# Side-chain edits in a minibinder against a secreted lipoprotein

Target, a secreted protein/lipoprotein or one domain of it: MRTRHPRRWTTCLVIAAVAGAAAGCGDGSGPAAGPPARKATDPRQPSADERAAEQAALRAYAGYLDASREASRASDPRHPALARFLADPLLTRVRVTLDQARRHGAVRTGTLRSDPTVTSVSLDTAPPTVDIQDCLDATAYRLVYAKDKRVVPGSGGGRHLATATATRYPDGRWLISTGAAHEDQPC

Starting binder, 63 residues: MKKVKPYSPKEYKLQLKIQLAIMDILRKAFVAAGYGNSDEDKLEDVQEKANDKVEDVFEELQK

Modelled complex:
């Protein structure tokens, strides 16, 4: 009798959580040194620097998903696109996951759909960060044996919450440094 | 391509879980020893050797 196991596996996990202080400035506070008083706009409305950071972070996130998908088509942990968009600890976790698939003769096929939003921008921290939330649709993103294209049992994906953090590095690049798939939280 | 016998799904998941746990420990040790982003290649080399040893253990269990 062959029993199948639970779900998931092989993929993405990661340490989440960046405790970034929000960059809000209090209106009624005394003269705190620091960033200039906020502009006379809705507090929800980002500054020009914040908009640029959000766009750079979302570009990095899209690049991370594309690089991961490209690397996964051959299960190549050293695919050159990975380091262009990922940083540690996420980069190494993705490489370990790809190496495991490679050792088992498995690759990914199909499509991965993404609908990310920015949930936090922290430009006053060292390093600056942007937090991203995504409803990631992996229902057509399958792990298959490369030799015969049979689906690896238990590798089916779902539509679930994913989170990520983009970090700005000293060379000016925004890279995805952490991320997690929350496969138990459908969206 | 290395010769790897098919693992059961349970074995596959366990191997990956162990490899990721080792990676977490190695990264913490690198940080504690004062290594930074410029030492990423060294961490990757050590991680790859650790993954090979984990694979050796699982191959031994399949004999």
């Amino acid at each position: 009798m062959r029993t199948r196991h639970p779900r998931r596996w092989t993929t993405c996990l990661v340490i989440a959580a960046v405790a970034g202080a929000a960059a809000g400035c209090g209106d009624g506070s005394g003269p705190a040194a620091g960033p200039p008083a906020r502009k006379a706009t809705d507090p929800r409305q980002p500054s020009a620097d914040e908009r640029a950071a959000e766009q750079a972070a979302l570009r990095a996130y899209a690049g991370y998903l594309d690089a991961s998908r490209e690397a996964s088509r051959a299960s190549d942990p050293r695919h050159p696109a990975l380091a262009r968009f990922l940083a540690d600890p996420l980069l190494t976790r993705v490489r370990v996951t790809l190496d495991q698939a490679r050792r088992h003769g498995a690759v990914r096929t199909g499509t991965l759909r993404s609908d990310p939003t920015v949930t936090s921008v922290s430009l006053d921290t060292a390093p600056p960060t942007v937090d991203i939330q995504d409803c990631l649709d992996a229902t057509a993103y399958r792990l298959v044996y490369a030799k015969d294209k049979r689906v690896v049992p238990g590798s089916g994906g779902g539509r679930h919450l994913a989170t990520a953090t983009a970090t700005r590095y000293p060379d000016g690049r925004w890279l995805i440094s952490t991320g997690a798939a929350h496969e138990d939280q459908p969206c | 391509m290395k010769k790897v016998k098919p693992y059961s799904p349970k074995e596959y998941k366990l191997q990956l879980k162990i490899q990721l746990a080792i990676m977490d420990i190695l990264r913490k040790a690198f940080v504690a020893a004062g290594y930074g982003n410029s030492d990423e290649d060294k961490l990757e080399d050590v991680q790859e050797k650790a993954n090979d040893k984990v694979e050796d253990v699982f191959e031994e269990l399949q004999k």

The site centers on a helical stretch of the target from Pro89 to His104, where nonpolar Val96 lies among polar side chains and several arginines. Nearby target loops contribute Arg78 and Asp88. All structures and outcomes here are computed, so they are plausible predictions that no experiment has checked.

Each round edits the best design so far, called the reference, and is compared with it.

## Round 1: Glu55→Asp

What happens when an acidic side chain in the binder's second helix is shortened?

Glu55→Asp improves predicted binding and is carried forward. The starting binder cannot be placed reliably on the target, whereas this variant adopts a defined pose with Asp55 salt-bridged to target Arg103. The shorter side chain may hold its charge in a better position.

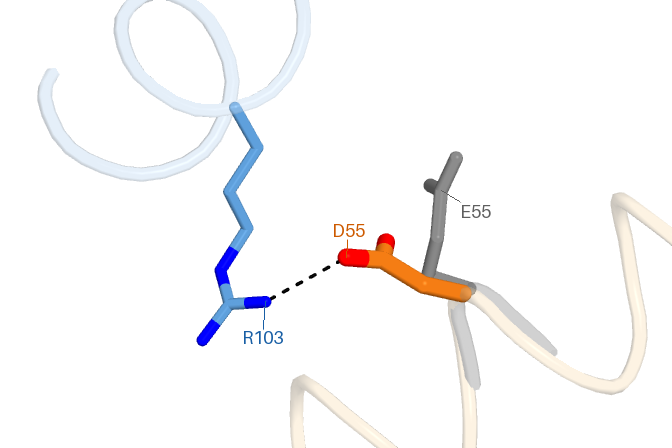
Glu55→Asp near target Arg103, with the old binder overlaid on the new pose, the old side chain gray, the new one orange and the target blue. These views use one predicted model apiece and draw its polar contacts as dashes; the text goes by what most predictions agree on, which may be fewer bonds.

## Round 2: Tyr12→Ile

How does a branched aliphatic residue compare with an aromatic one in the binder's first helix?

Tyr12→Ile greatly reduces predicted binding and is dropped. Tyr12 rests against target Gln100, His104 and Leu143, and its backbone hydrogen-bonds to Gln100. The variant has no dependable pose, suggesting that isoleucine cannot replace the ring's broad surface.

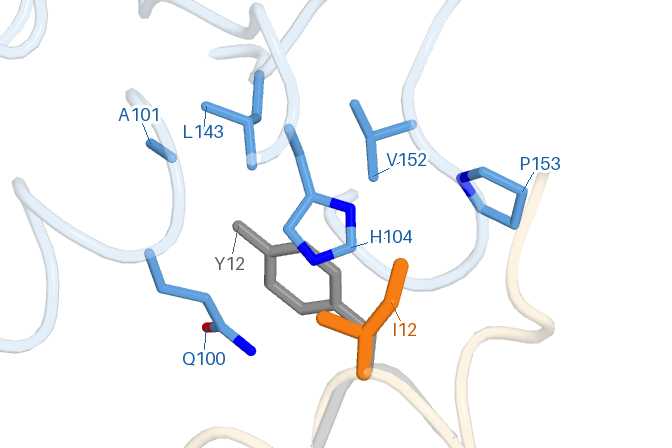
Tyr12→Ile overlaid on the reference pose, near target Gln100, His104 and Leu143.

## Round 3: Tyr7→Arg/Gln15→Ser

What follows from adding a charge to the binder's opening loop while shortening a first-helix side chain?

Tyr7→Arg/Gln15→Ser is computed to be unfavorable, so the reference stands. Binder Tyr7 lies against target His104, while Gln15 hydrogen-bonds to target Gln100 and His104. After the edits, the binder's placement becomes uncertain. Both alter partners of His104, and this round cannot separate their effects.

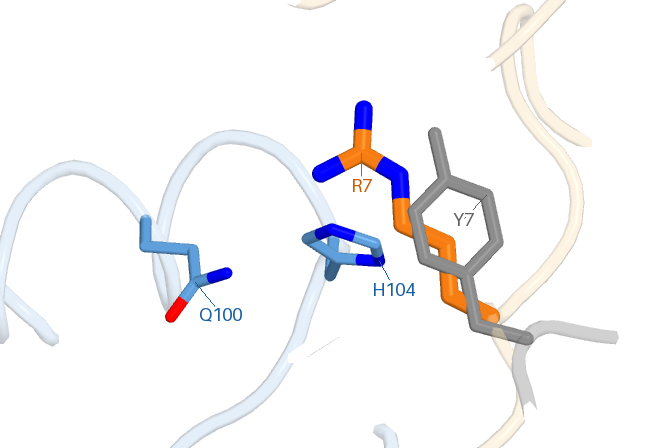
Tyr7→Arg overlaid on the reference pose, near target Gln100 and His104.

## Round 4: Tyr12→Asn

What does a small polar amide do at binder position 12?

Tyr12→Asn is expected to reduce affinity sharply and is discarded. The ring that met target Gln100, His104 and Leu143 is gone, and no reliable pose emerges. With both polar and nonpolar replacements faring poorly, tyrosine's size and shape probably matter.

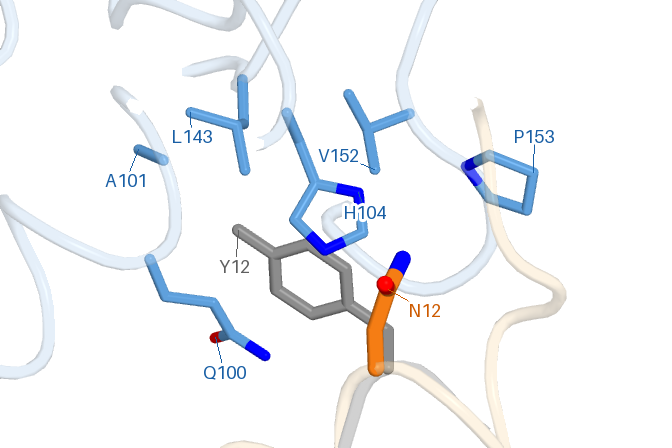
Tyr12→Asn overlaid on the reference pose, near target Gln100, His104 and Leu143.

## Round 5: Lys28→Leu

Does exchanging a charge for a hydrocarbon late in the binder's first helix matter?

Lys28→Leu leaves predicted binding essentially unchanged, and lysine stays. Neither residue makes lasting contact with the target. The pose shifts and binder Asp24 gains a salt bridge to target Arg93, without a net benefit.

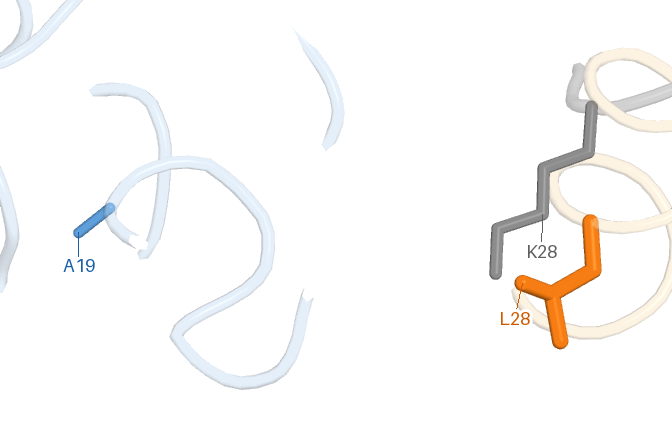
Lys28→Leu with target Ala19.

## Round 6: Gln15→Ser/Arg27→Tyr

How does the binder respond to a serine and a tyrosine introduced together in its first helix?

Gln15→Ser/Arg27→Tyr is expected to enhance affinity, and both edits enter the reference. Arg27 forms a salt bridge with target Asp88 and a hydrogen bond with Thr92; Tyr27 instead lies against target Asp88 and Pro89. Ser15 keeps the hydrogen bond to target Gln100 but not to His104.

The pose shifts, bringing binder Val4 onto target His104 and letting binder Gln19 bond to Gln100, while binder Asn51 loses target Asp99. Aromatic rings often pack well on proline, although neither edit can be credited alone here.

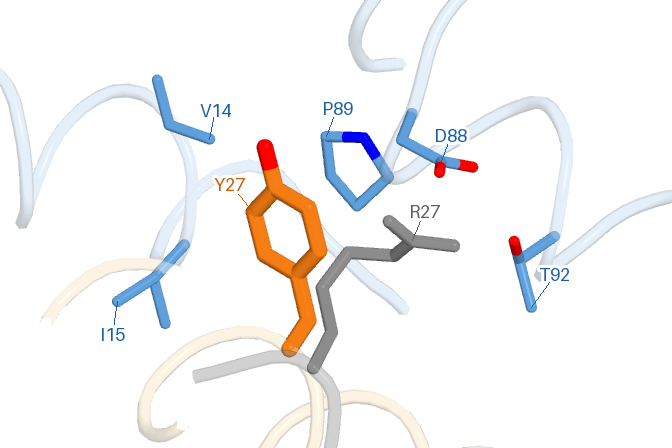
Arg27→Tyr with target Asp88, Pro89 and Thr92.

## Round 7: Ser15→Asn

What is the effect of a somewhat larger polar residue at binder position 15?

Predicted binding is reduced by Ser15→Asn, so serine remains. Either residue hydrogen-bonds to target Gln100, but with asparagine the binder moves. Its Val4 leaves target His104, and its Tyr12 loses hydrogen bonds to target Gln100 and Ala101. Asparagine's geometry may satisfy its own partner at its neighbors' expense.

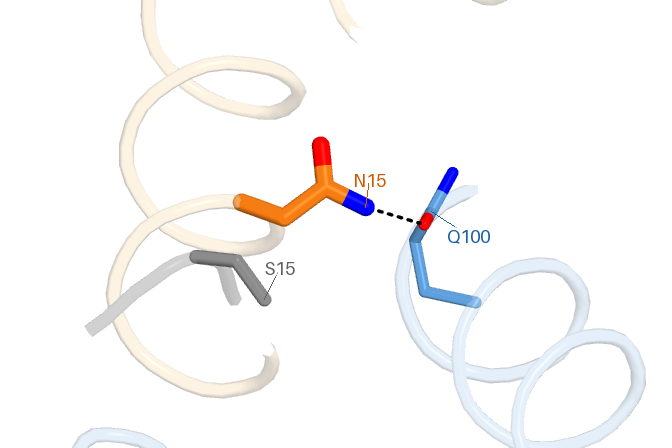
Ser15→Asn with target Gln100.

## Round 8: Glu40→Ser

What happens when a small hydroxyl residue replaces an acid early in the binder's second helix?

Glu40→Ser greatly improves predicted binding and is adopted. Glu40 pairs with target Arg95 but also sits near the negative Asp88. Ser40 instead hydrogen-bonds to target Asp88 and Thr92, while binder Asp41 takes over the Arg95 salt bridge. Binder Asn37 also gains contact with target Ala87 and the Asp88 backbone. Relieving charge repulsion probably lets this region fit more closely.

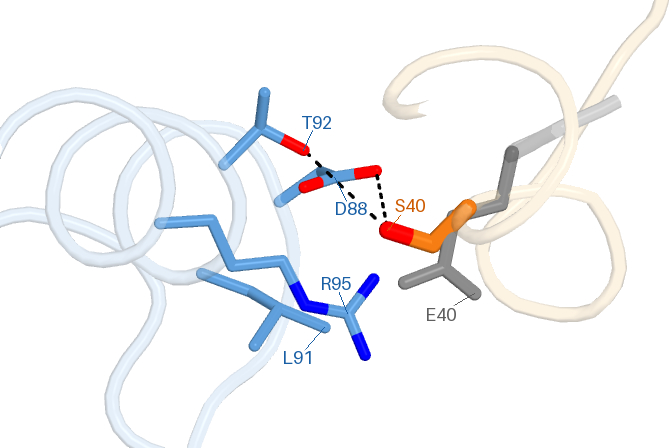
Glu40→Ser with target Asp88, Leu91, Thr92 and Arg95.

## Round 9: Lys13→Arg/Met23→Trp

How does the interface respond to larger side chains at two first-helix positions?

Lys13→Arg/Met23→Trp is computed to be strongly unfavorable, and neither edit is kept. Binder position 13 trades packing on target Trp9 for a hydrogen bond to the target's Pro153 backbone. Met23 spans target Pro89, Thr92, Arg93 and Val96, whereas Trp23 reaches Asp88 and gives up Val96. The binder shifts, losing its Tyr12 backbone bond to target Gln100. The bulky indole may displace the helix, but either edit could be responsible.

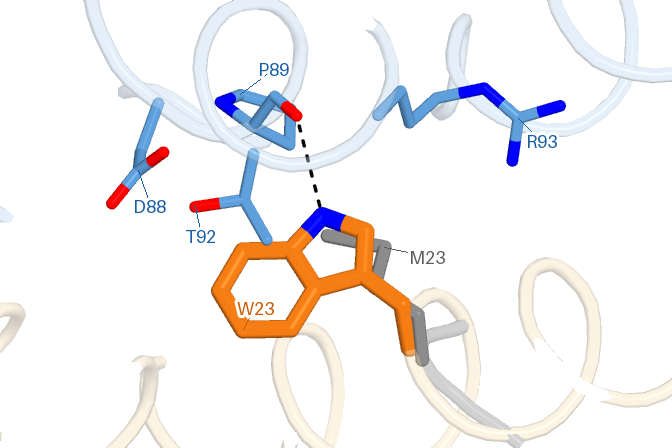
Met23→Trp near target Asp88, Pro89, Thr92 and Arg93, with the old binder overlaid on the new pose.

## Round 10: Lys10→Ile

Does a nonpolar residue near the start of the binder's first helix make a difference?

Lys10→Ile is computed to be roughly neutral and is not retained. Neither side chain engages the target consistently. Elsewhere, target Arg103 exchanges its bonds with binder Glu48 and Asp52 for a hydrogen bond with Gln19.

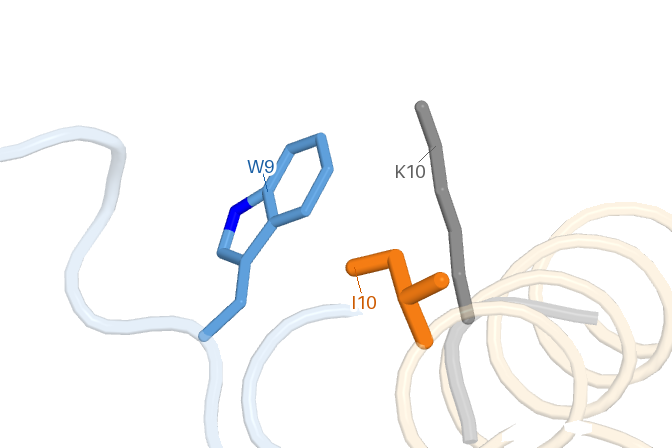
Lys10→Ile with target Trp9.

## Round 11: Met23→Phe

What does an aromatic ring at binder position 23 do as a single edit?

Met23→Phe reduces predicted binding, so methionine stays. Phenylalanine touches target Pro89, Thr92 and Arg93 but, like tryptophan, misses Val96. Binder Ser40 and Leu43 also lose contact with target Thr92. A flexible chain seems to follow this surface better than a rigid ring.

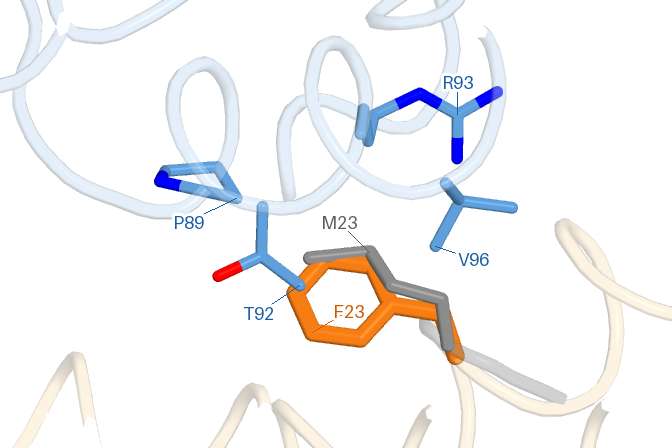
Met23→Phe with target Pro89, Thr92, Arg93 and Val96.

## Round 12: Lys13→His

How does histidine compare with lysine at binder position 13?

Expected affinity is about the same with Lys13→His, and the reference holds. Lysine leans on target Trp9, and histidine extends that contact to Thr10 and Thr11. Touching more of this segment apparently adds little.

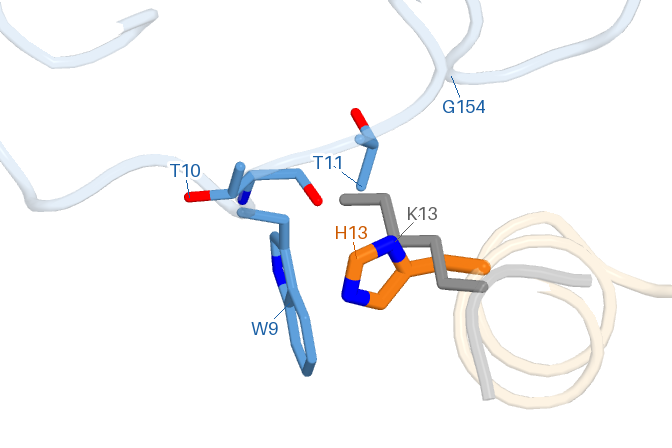
Lys13→His with target Trp9, Thr10 and Thr11.

## Round 13: Ser15→Gln

What happens when binder position 15 returns to its starting residue?

Ser15→Gln leaves predicted binding about level, so serine is kept. Glutamine bonds to target His104 as well as Gln100, but other hydrogen bonds disappear, including that from binder Gln19 to Gln100. This reversal suggests that Tyr27 supplies the gain in round 6, although the background now includes Ser40.

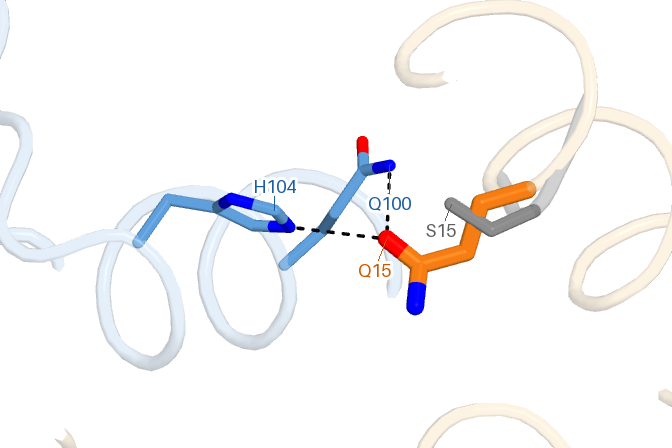
Ser15→Gln with target Gln100 and His104.

## Round 14: Leu20→Phe/Asp41→Trp

What comes of placing an aromatic residue in each binder helix?

Leu20→Phe/Asp41→Trp is expected to reduce affinity greatly and is set aside. Phe20 preserves leucine's contacts with target Arg93 and Val96. Trp41 gives up the salt bridge to target Arg95 and finds no stable partner. Binder Glu44 pairs with Arg95 instead, but binder Ser40 loses its bond to target Thr92.

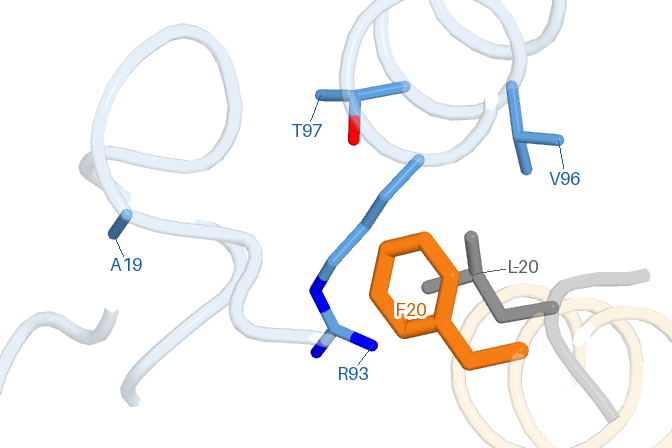
Leu20→Phe with target Ala19, Arg93, Val96 and Thr97.

## Round 15: Leu20→Phe

How does the same first-helix phenylalanine behave alone?

With Leu20→Phe, predicted binding is practically unchanged, and leucine remains. Phe20 adds contact with target Thr97, while binder Met23 loses target Pro89 and Val96. The large penalty in round 14 therefore probably comes from Asp41→Trp, alone or in combination with Phe20.

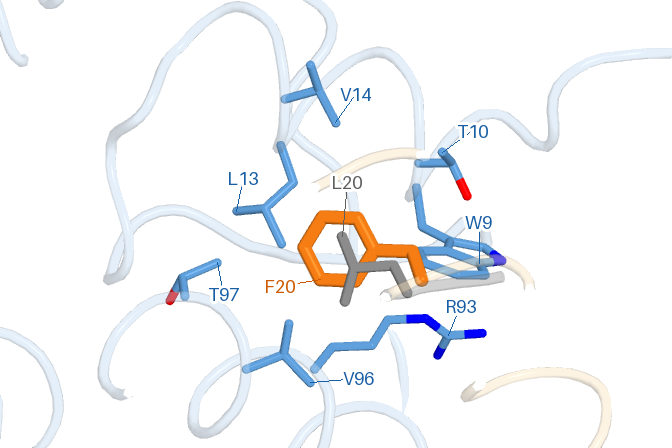
Leu20→Phe with target Trp9, Arg93, Val96 and Thr97.

## The resulting design

The best design carries Gln15→Ser/Arg27→Tyr/Glu40→Ser/Glu55→Asp. Its predicted binding is greatly improved over the start, and its interface is modelled with confidence.

Final sequence: MKKVKPYSPKEYKLSLKIQLAIMDILYKAFVAAGYGNSDSDKLEDVQEKANDKVDDVFEELQK

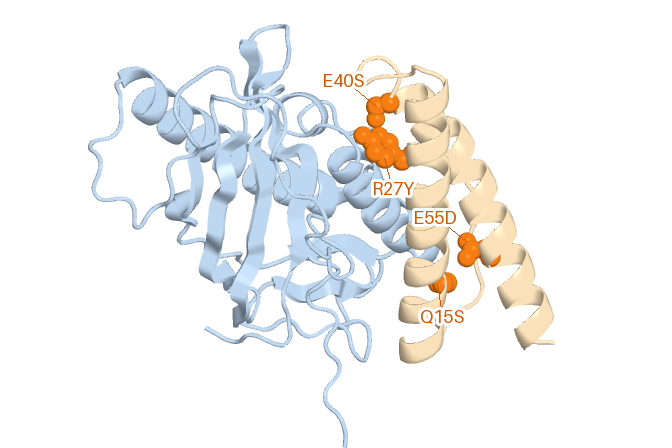
The final complex, with the target pale blue, the binder pale orange and side chains that differ from the start as orange spheres.

## What this target wants from a binder

Along the binder's first helix, the predictions favor well-fitted packing: Tyr12 against target Gln100 and His104, flexible Met23 reaching from target Pro89 to Val96, and probably Tyr27 on Pro89. Binder position 20 accepts leucine or phenylalanine, and position 15 can meet target Gln100 with serine or glutamine.

Along the second helix, they favor acids facing arginines, notably binder Asp55 with target Arg103 and binder Asp41 with target Arg95. Binder position 40, beside target Asp88, does better with a small, neutral hydrogen-bonding side chain.

The predictions argue against replacing the binder's Tyr12 with smaller residues, and against asparagine at 15, aromatic rings at 23, glutamate at 40 and probably tryptophan at 41. The single edits tried at binder positions 10, 13 and 28 make little computed difference.